Tuning a minibinder against a Clostridioides DUF4250 family protein

The surface covered by the binder on this DUF4250 family protein from Clostridioides ran from a helix, where basic side chains surround a leucine, across a short strand to loops carrying a lysine, an isoleucine and a tyrosine. The 74-residue minibinder lay against it with two helices. Every verdict on binding here, like every structure, came from computation rather than experiment.

Target: MEKEEFNKLKIKDQVEYINQKLDKKSLTEICKDINISRATIRKRFLKQGYEFNKIQNKYICYLELNNKEEEENKWK

Starting binder: MSAGARRRRKRAIRREYEQDVRDAKAAFAEIIREFAGEGMSPRELRRKRRSFRRVLRLMRLAFLIEQARADAAQ

Here is the predicted structure of the unmutated complex.
């Protein structure tokens, strides 16, 4: 997918695209293929509540974790 | 793996983690400034900071798991 085409996707769809490619390619390889730096992707996704989870090898939305008891306790 | 090689592997994992935390904090600081400049309320900014602390905890957990894996590779 070309950089311009990728950039037209909504952020959720950009995340899904990268997550699907992570099954076969490293994040570095994917960023090279779309010609966008890892730092740019990180900031873009972090602003929308996504961060890379090394254990799952996926970008995960941490803002939508409403079911965690830690969020319900809210004493931090 | 020798004890020396294991120690070097664990130091590399720690260095990468520490750099990644610095990078995440720098990116988040820019994001907070952008939201504040867009007029985001102090209440919403506080919520964003709280959520980012969760991100930092998840990064630490992944680091601890990597350290344990390096120990178990013996």
């Amino acid at each position: 997918m070309e950089k311009e085409e990728f950039n037209k996707l909504k952020i959720k769809d950009q995340v899904e695209y990268i997550n699907q490619k992570l099954d076969k390619k490293s994040l570095t390889e994917i960023c090279k293929d779309i010609n966008i730096s890892r730092a740019t992707i990180r900031k873009r996704f972090l602003k929308q509540g996504y961060e890379f989870n090394k254990i799952q090898n996926k970008y995960i939305c941490y803002l939508e974790l409403n079911n965690k008891e830690e969020e319900e306790n809210k004493w931090k | 793996m020798s004890a020396g090689a294991r120690r070097r592997r664990k130091r590399a994992i720690r260095r990468e983690y520490e750099q990644d935390v610095r990078d995440a904090k720098a990116a988040f600081a820019e994001i907070i400034r952008e939201f504040a400049g867009e007029g985001m309320s102090p209440r919403e900014l506080r919520r964003k900071r709280r959520s980012f602390r969760r991100v930092l905890r998840l990064m630490r957990l992944a680091f601890l798991i990597e350290q344990a894996r390096a120990d178990a590779a013996q």

Each trial made one substitution in the incumbent, meaning the best design up to that point.

1. E66N was predicted to be very harmful. Binder Glu66, on the second helix, had formed a salt bridge with target Lys54, and with asparagine there the binder could not be placed reliably. Asparagine is shorter and uncharged, so losing that ion pair was the likely cause.

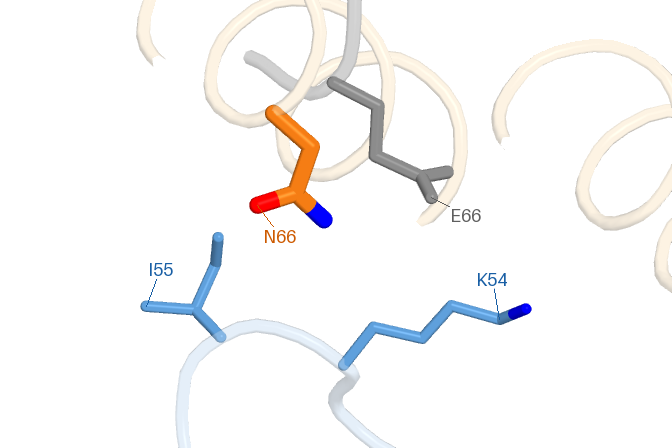
E66N beside target Lys54 and Ile55, with the old side chain in gray, the new one in orange and target residues in blue. The close-ups each come from a single predicted structure, whose polar contacts are dashed; the description keeps to bonds found in a majority of the models.

2. F52S came out as strongly harmful in the prediction. Phe52, on the binder's second helix, had rested against target Leu46, and the variant had no dependable binding mode. A small polar serine probably could not cover the leucine as the ring had.

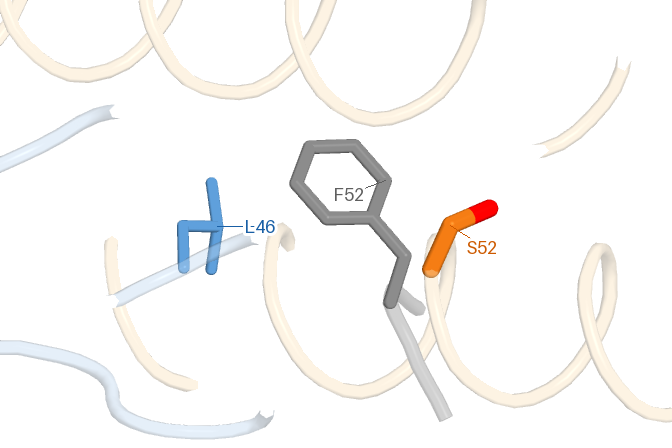
F52S next to target Leu46.

3. F28R, on the first helix, was predicted to do severe harm. Binder Phe28 had only grazed target Leu46, yet the modelled complex became uncertain. So light a contact explained little, though a charge may have been unwelcome near the leucine, or the ring may have supported the binder's own fold.

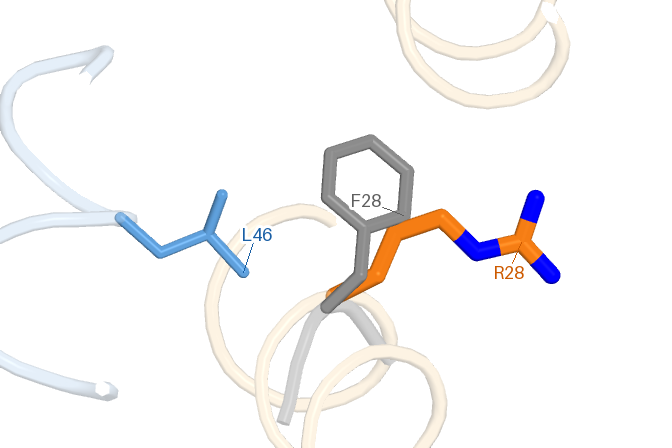
F28R with target Leu46.

4. For D20Q, the predicted effect was very harmful. Asp20, on the binder's first helix, had held target Arg42 through a salt bridge and a backbone hydrogen bond, despite lying near the like-charged target Glu51. Glutamine gave no trustworthy placement, suggesting that attraction to the arginine outweighed any repulsion.

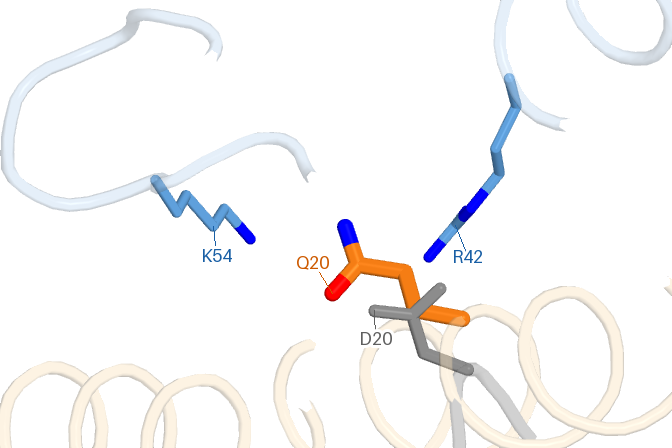
D20Q with target Arg42 and Lys54.

5. F52Y was predicted to be highly harmful. Tyrosine kept the ring that had met target Leu46, but the binder no longer docked convincingly. Taken with the serine result, this suggested that the site needed a large, fully nonpolar side chain and could not accommodate an added hydroxyl.

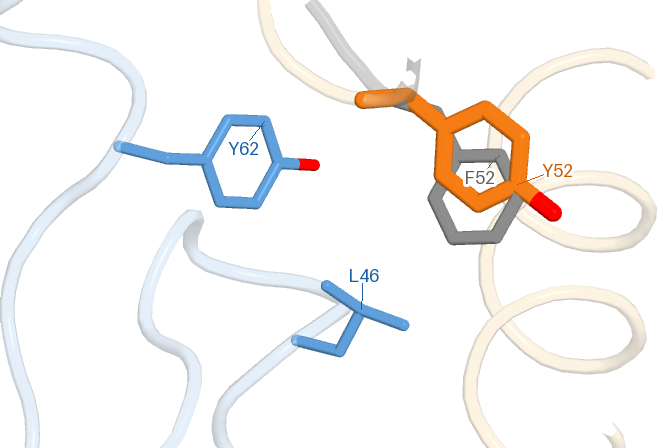
F52Y near target Leu46 and Tyr62.

6. With F35H, the prediction was again very harmful. Phe35, on the binder's first helix, had lain against target Lys47, and histidine left the binding mode unresolved. A phenyl ring suits the long hydrocarbon stem of a lysine, and the smaller, more polar imidazole was presumably a poor stand-in.

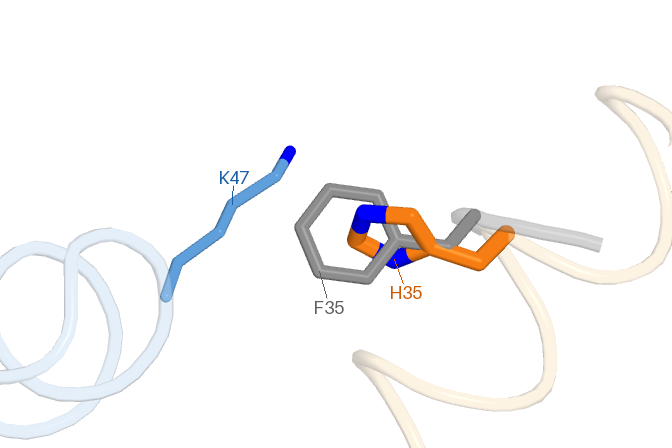
F35H beside target Lys47.

7. P42E was predicted to be helpful, and the variant replaced the starting design as the incumbent. Neither proline nor glutamate at this second-helix position touched the target consistently, so the contacts did not explain the gain. One possibility was that glutamate suited the helical backbone better.

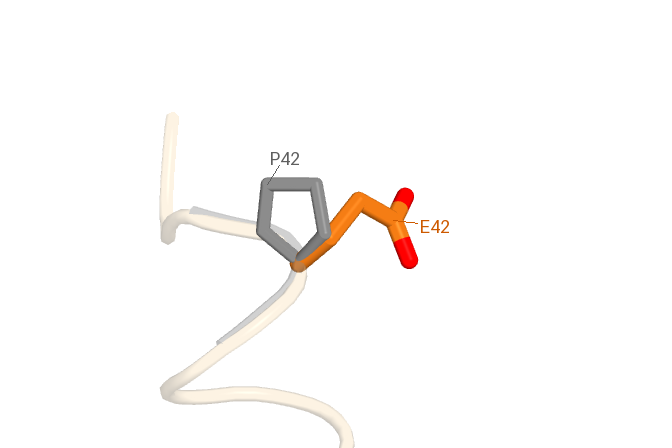
P42E, with the old binder laid onto the new pose and no target residue close enough to draw.

8. L58M also registered as helpful in the prediction and was carried forward with P42E. On the binder's second helix, Leu58 had only brushed target Leu65, whereas Met58 settled against target Tyr62. The longer, flexible methionine probably reached the aromatic ring more easily. The gain came even though binder Phe28 stopped packing against target Leu46.

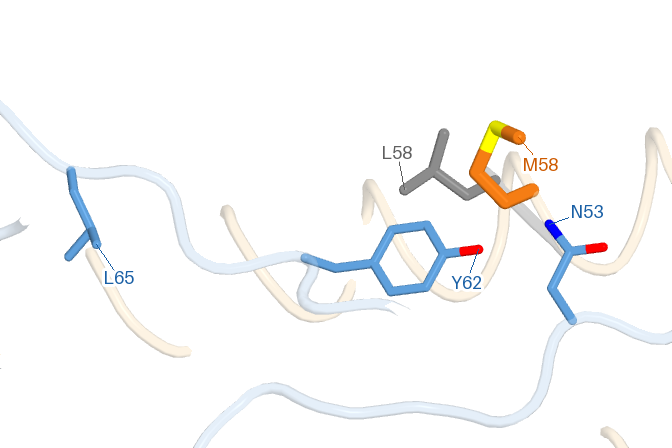
L58M among target Asn53, Tyr62 and Leu65.

9. I31V was predicted to be harmful. Ile31, on the binder's first helix, had spanned target Lys43, Leu46 and Lys47, and valine, one carbon smaller, no longer reached Lys43. Binder Asp20 also lost its backbone hydrogen bond to target Arg42. New packing of binder Phe28 against target Leu46, and of binder Leu61 against target Ile55, apparently did not compensate.

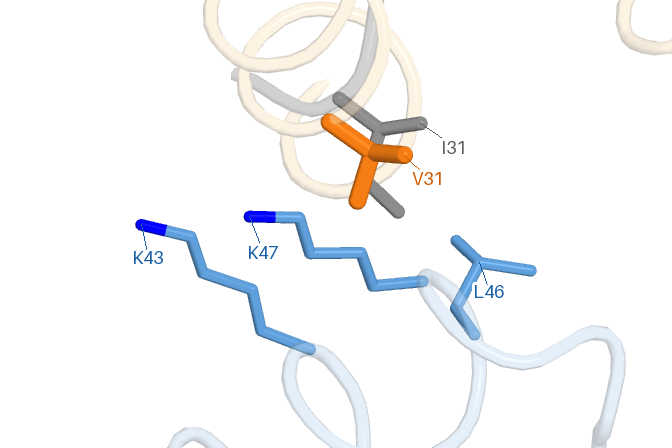
I31V with target Lys43, Leu46 and Lys47.

10. The prediction for R47E was harmful. Neither side chain at this second-helix position had a lasting target contact, which left the cause unclear. The nearby stretch of the target is acidic, including Glu64 and Glu69, so reversing the charge may have introduced longer-range repulsion.

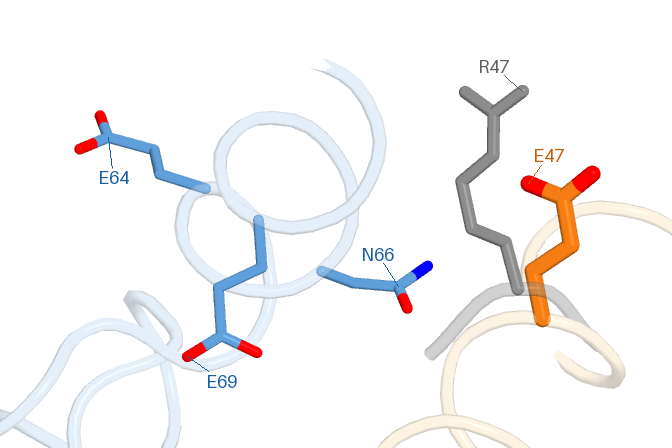
R47E with target Glu64, Asn66 and Glu69.

11. A24L was predicted to be severely harmful. Ala24, on the binder's first helix, had scarcely reached target Arg42 and Leu46, while leucine pressed against both and against target Glu51. However, binder Asp20 lost its backbone hydrogen bond to target Arg42, and binder Phe52 came off target Leu46. The extra bulk seemed to make its contacts by displacing more valuable ones.

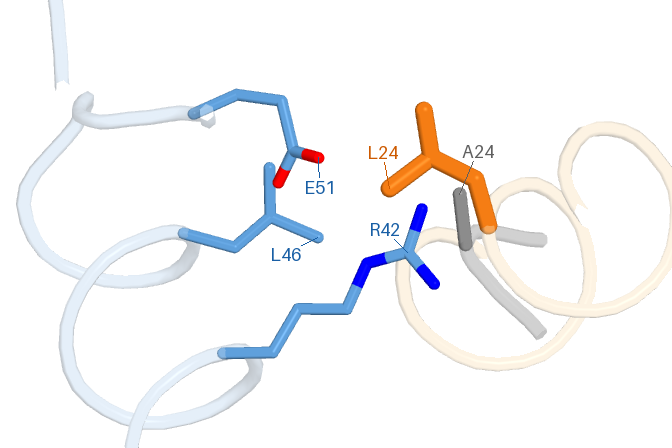
A24L beside target Arg42, Leu46 and Glu51.

12. S51E was predicted to be harmless but no improvement, so the incumbent stayed. Ser51, on the binder's second helix, had hydrogen-bonded to the backbone of target Glu64. The glutamate instead lay along target Tyr62 and Leu63, in what looked like an even trade.

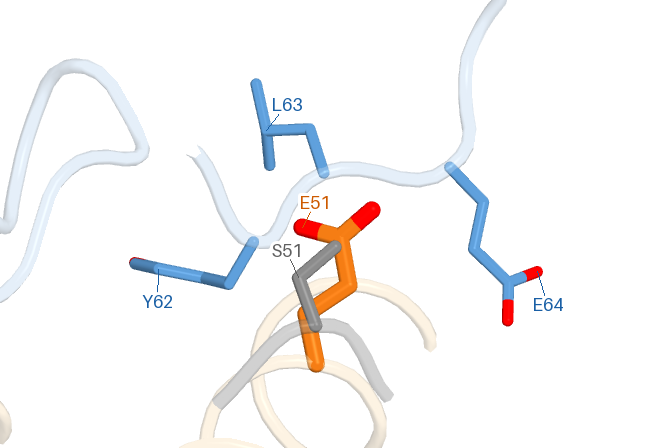
S51E with target Tyr62, Leu63 and Glu64.

13. S51H, at the same position, was computed to be harmful. Histidine gave up the backbone hydrogen bond and leaned only on target Leu63. Glutamate had lost that bond without penalty, so the difference may have been that histidine did not also engage target Tyr62.

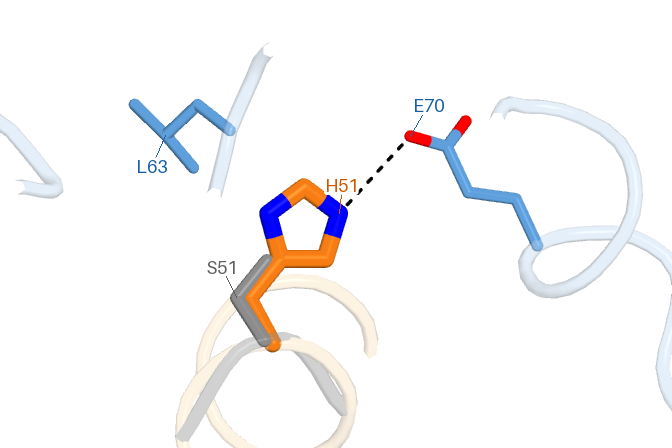
S51H near target Leu63 and Glu70, with the old binder laid onto the new pose.

14. I65W came out neutral in the prediction and was not kept. Both side chains at this second-helix position rested on target Ile55. Meanwhile, target Tyr62 gained packing from binder Ser51 and lost it from binder Met58. There appeared to be room for a large ring, but no net reward for it.

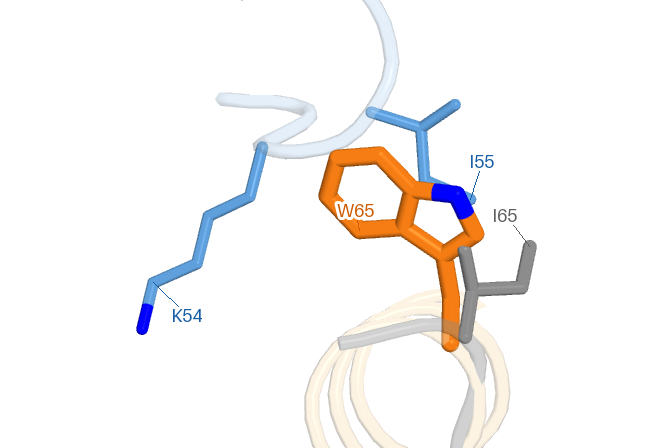
I65W beside target Lys54 and Ile55.

15. M59K was predicted to be helpful and joined P42E/L58M in the incumbent. Met59, on the binder's second helix, had hardly touched target Arg42. Lysine packed against target Glu51 and formed a salt bridge with it, which presumably outweighed sitting near the positive Arg42. Binder Lys48 and Ser51 gained hydrogen bonds to the backbones of target Lys47 and Tyr62, respectively, and binder Arg47 met target Leu63. The salt bridge from binder Glu38 to target Lys47 was lost.

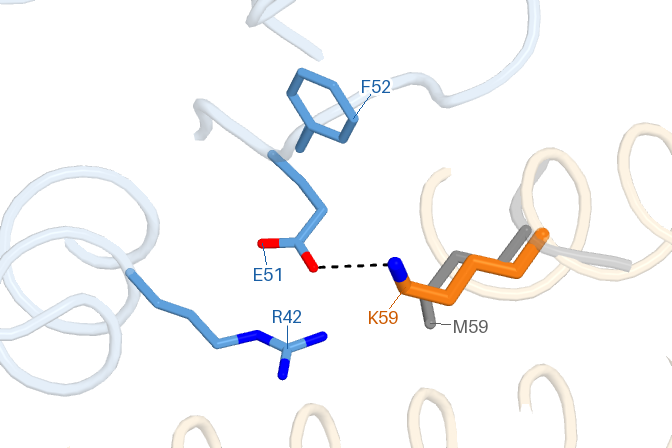
M59K with target Arg42, Glu51 and Phe52.

16. V55F had a very harmful predicted effect. Like Val55 on the binder's second helix, phenylalanine contacted target Glu51 and Tyr62, but the binder shifted on the target. Binder Arg47 and Lys48 lost their recently gained contacts, and binder Met58 left target Asn53. The ring was probably too large for a space that valine fitted closely.

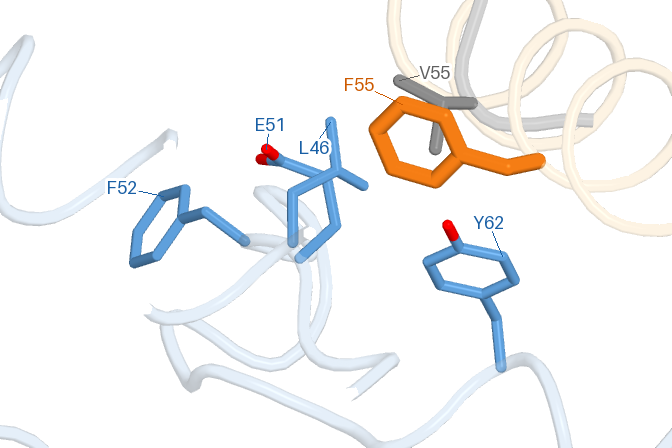
V55F among target Leu46, Glu51, Phe52 and Tyr62.

17. I31V, now made in the incumbent carrying M59K, was once more predicted to be harmful. Valine retained only target Lys47, losing both Lys43 and Leu46. Binder Glu38 regained its salt bridge, but binder Arg47, Lys48 and Met58 lost the same contacts as in the previous trial. Harm in both backgrounds suggested that isoleucine's extra reach mattered.

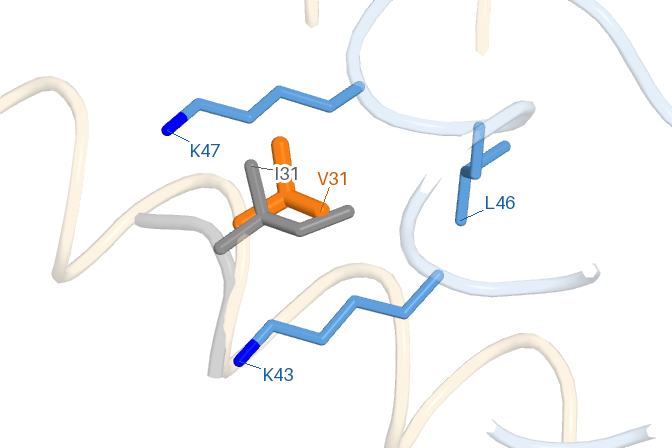
I31V beside target Lys43, Leu46 and Lys47.

18. S51A was predicted to be harmful. Binder Ser51 had been hydrogen-bonded to the backbone of target Tyr62 and packed against target Leu63, whereas alanine merely skimmed target Leu63 and Asn66. The same contacts of binder Arg47, Lys48 and Met58 disappeared, and the Glu38 bridge returned. Alanine has no hydroxyl and probably lacked the length to compensate through packing, as glutamate seemed to have done earlier.

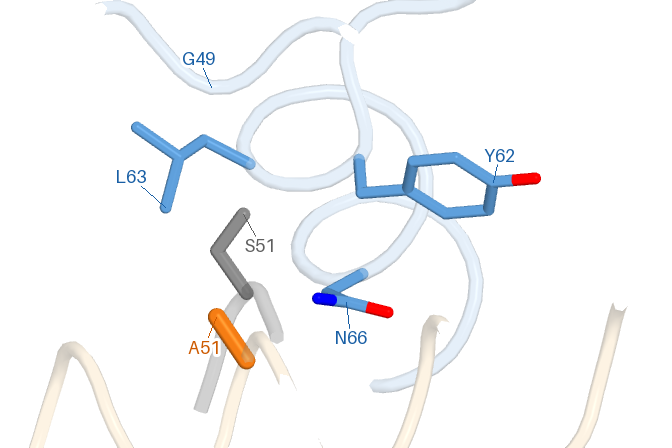
S51A with target Gly49, Tyr62, Leu63 and Asn66.

The best design overall carried P42E/L58M/M59K. It was predicted to be far better than the start, with a confidently modelled interface.

Final binder: MSAGARRRRKRAIRREYEQDVRDAKAAFAEIIREFAGEGMSERELRRKRRSFRRVLRMKRLAFLIEQARADAAQ

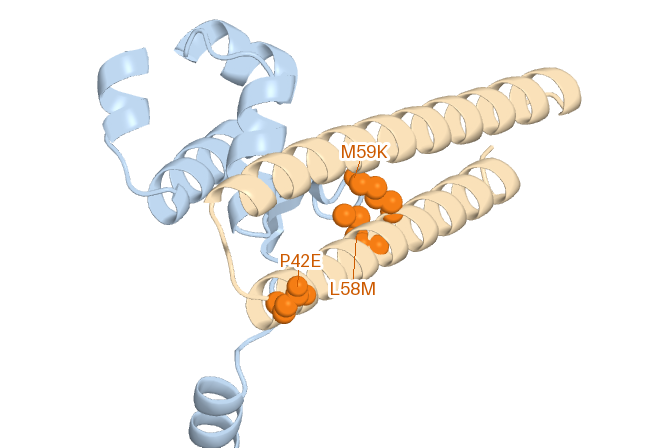
The final complex, with the target in pale blue, the binder in pale orange and the P42E/L58M/M59K side chains as orange spheres.

Against this target, the predictions favored closely fitted nonpolar side chains surrounded by complementary charges. On the target's helix, that meant binder Phe52 against Leu46, binder Ile31 across Lys43, Leu46 and Lys47, and keeping binder Phe28 and Phe35. Over the strand and loops, it meant a compact binder Val55 and a flexible Met58 against target Tyr62, with either isoleucine or tryptophan tolerated at binder position 65 against target Ile55.

The favored charges were binder Asp20 for target Arg42, binder Glu66 for target Lys54 and binder Lys59 for target Glu51. Binder Glu30 and Glu34 also paired with the lysines of the target's helix, though neither was varied. Elsewhere on the binder, the predictions preferred glutamate to proline at position 42, and at position 51 either a serine bonded to the target backbone or a glutamate packed along the loop. They argued against extra bulk at binder positions 24 and 55, trimming Ile31, more polar replacements for the phenylalanines tested, neutralizing Asp20 or Glu66, and an acid at position 47.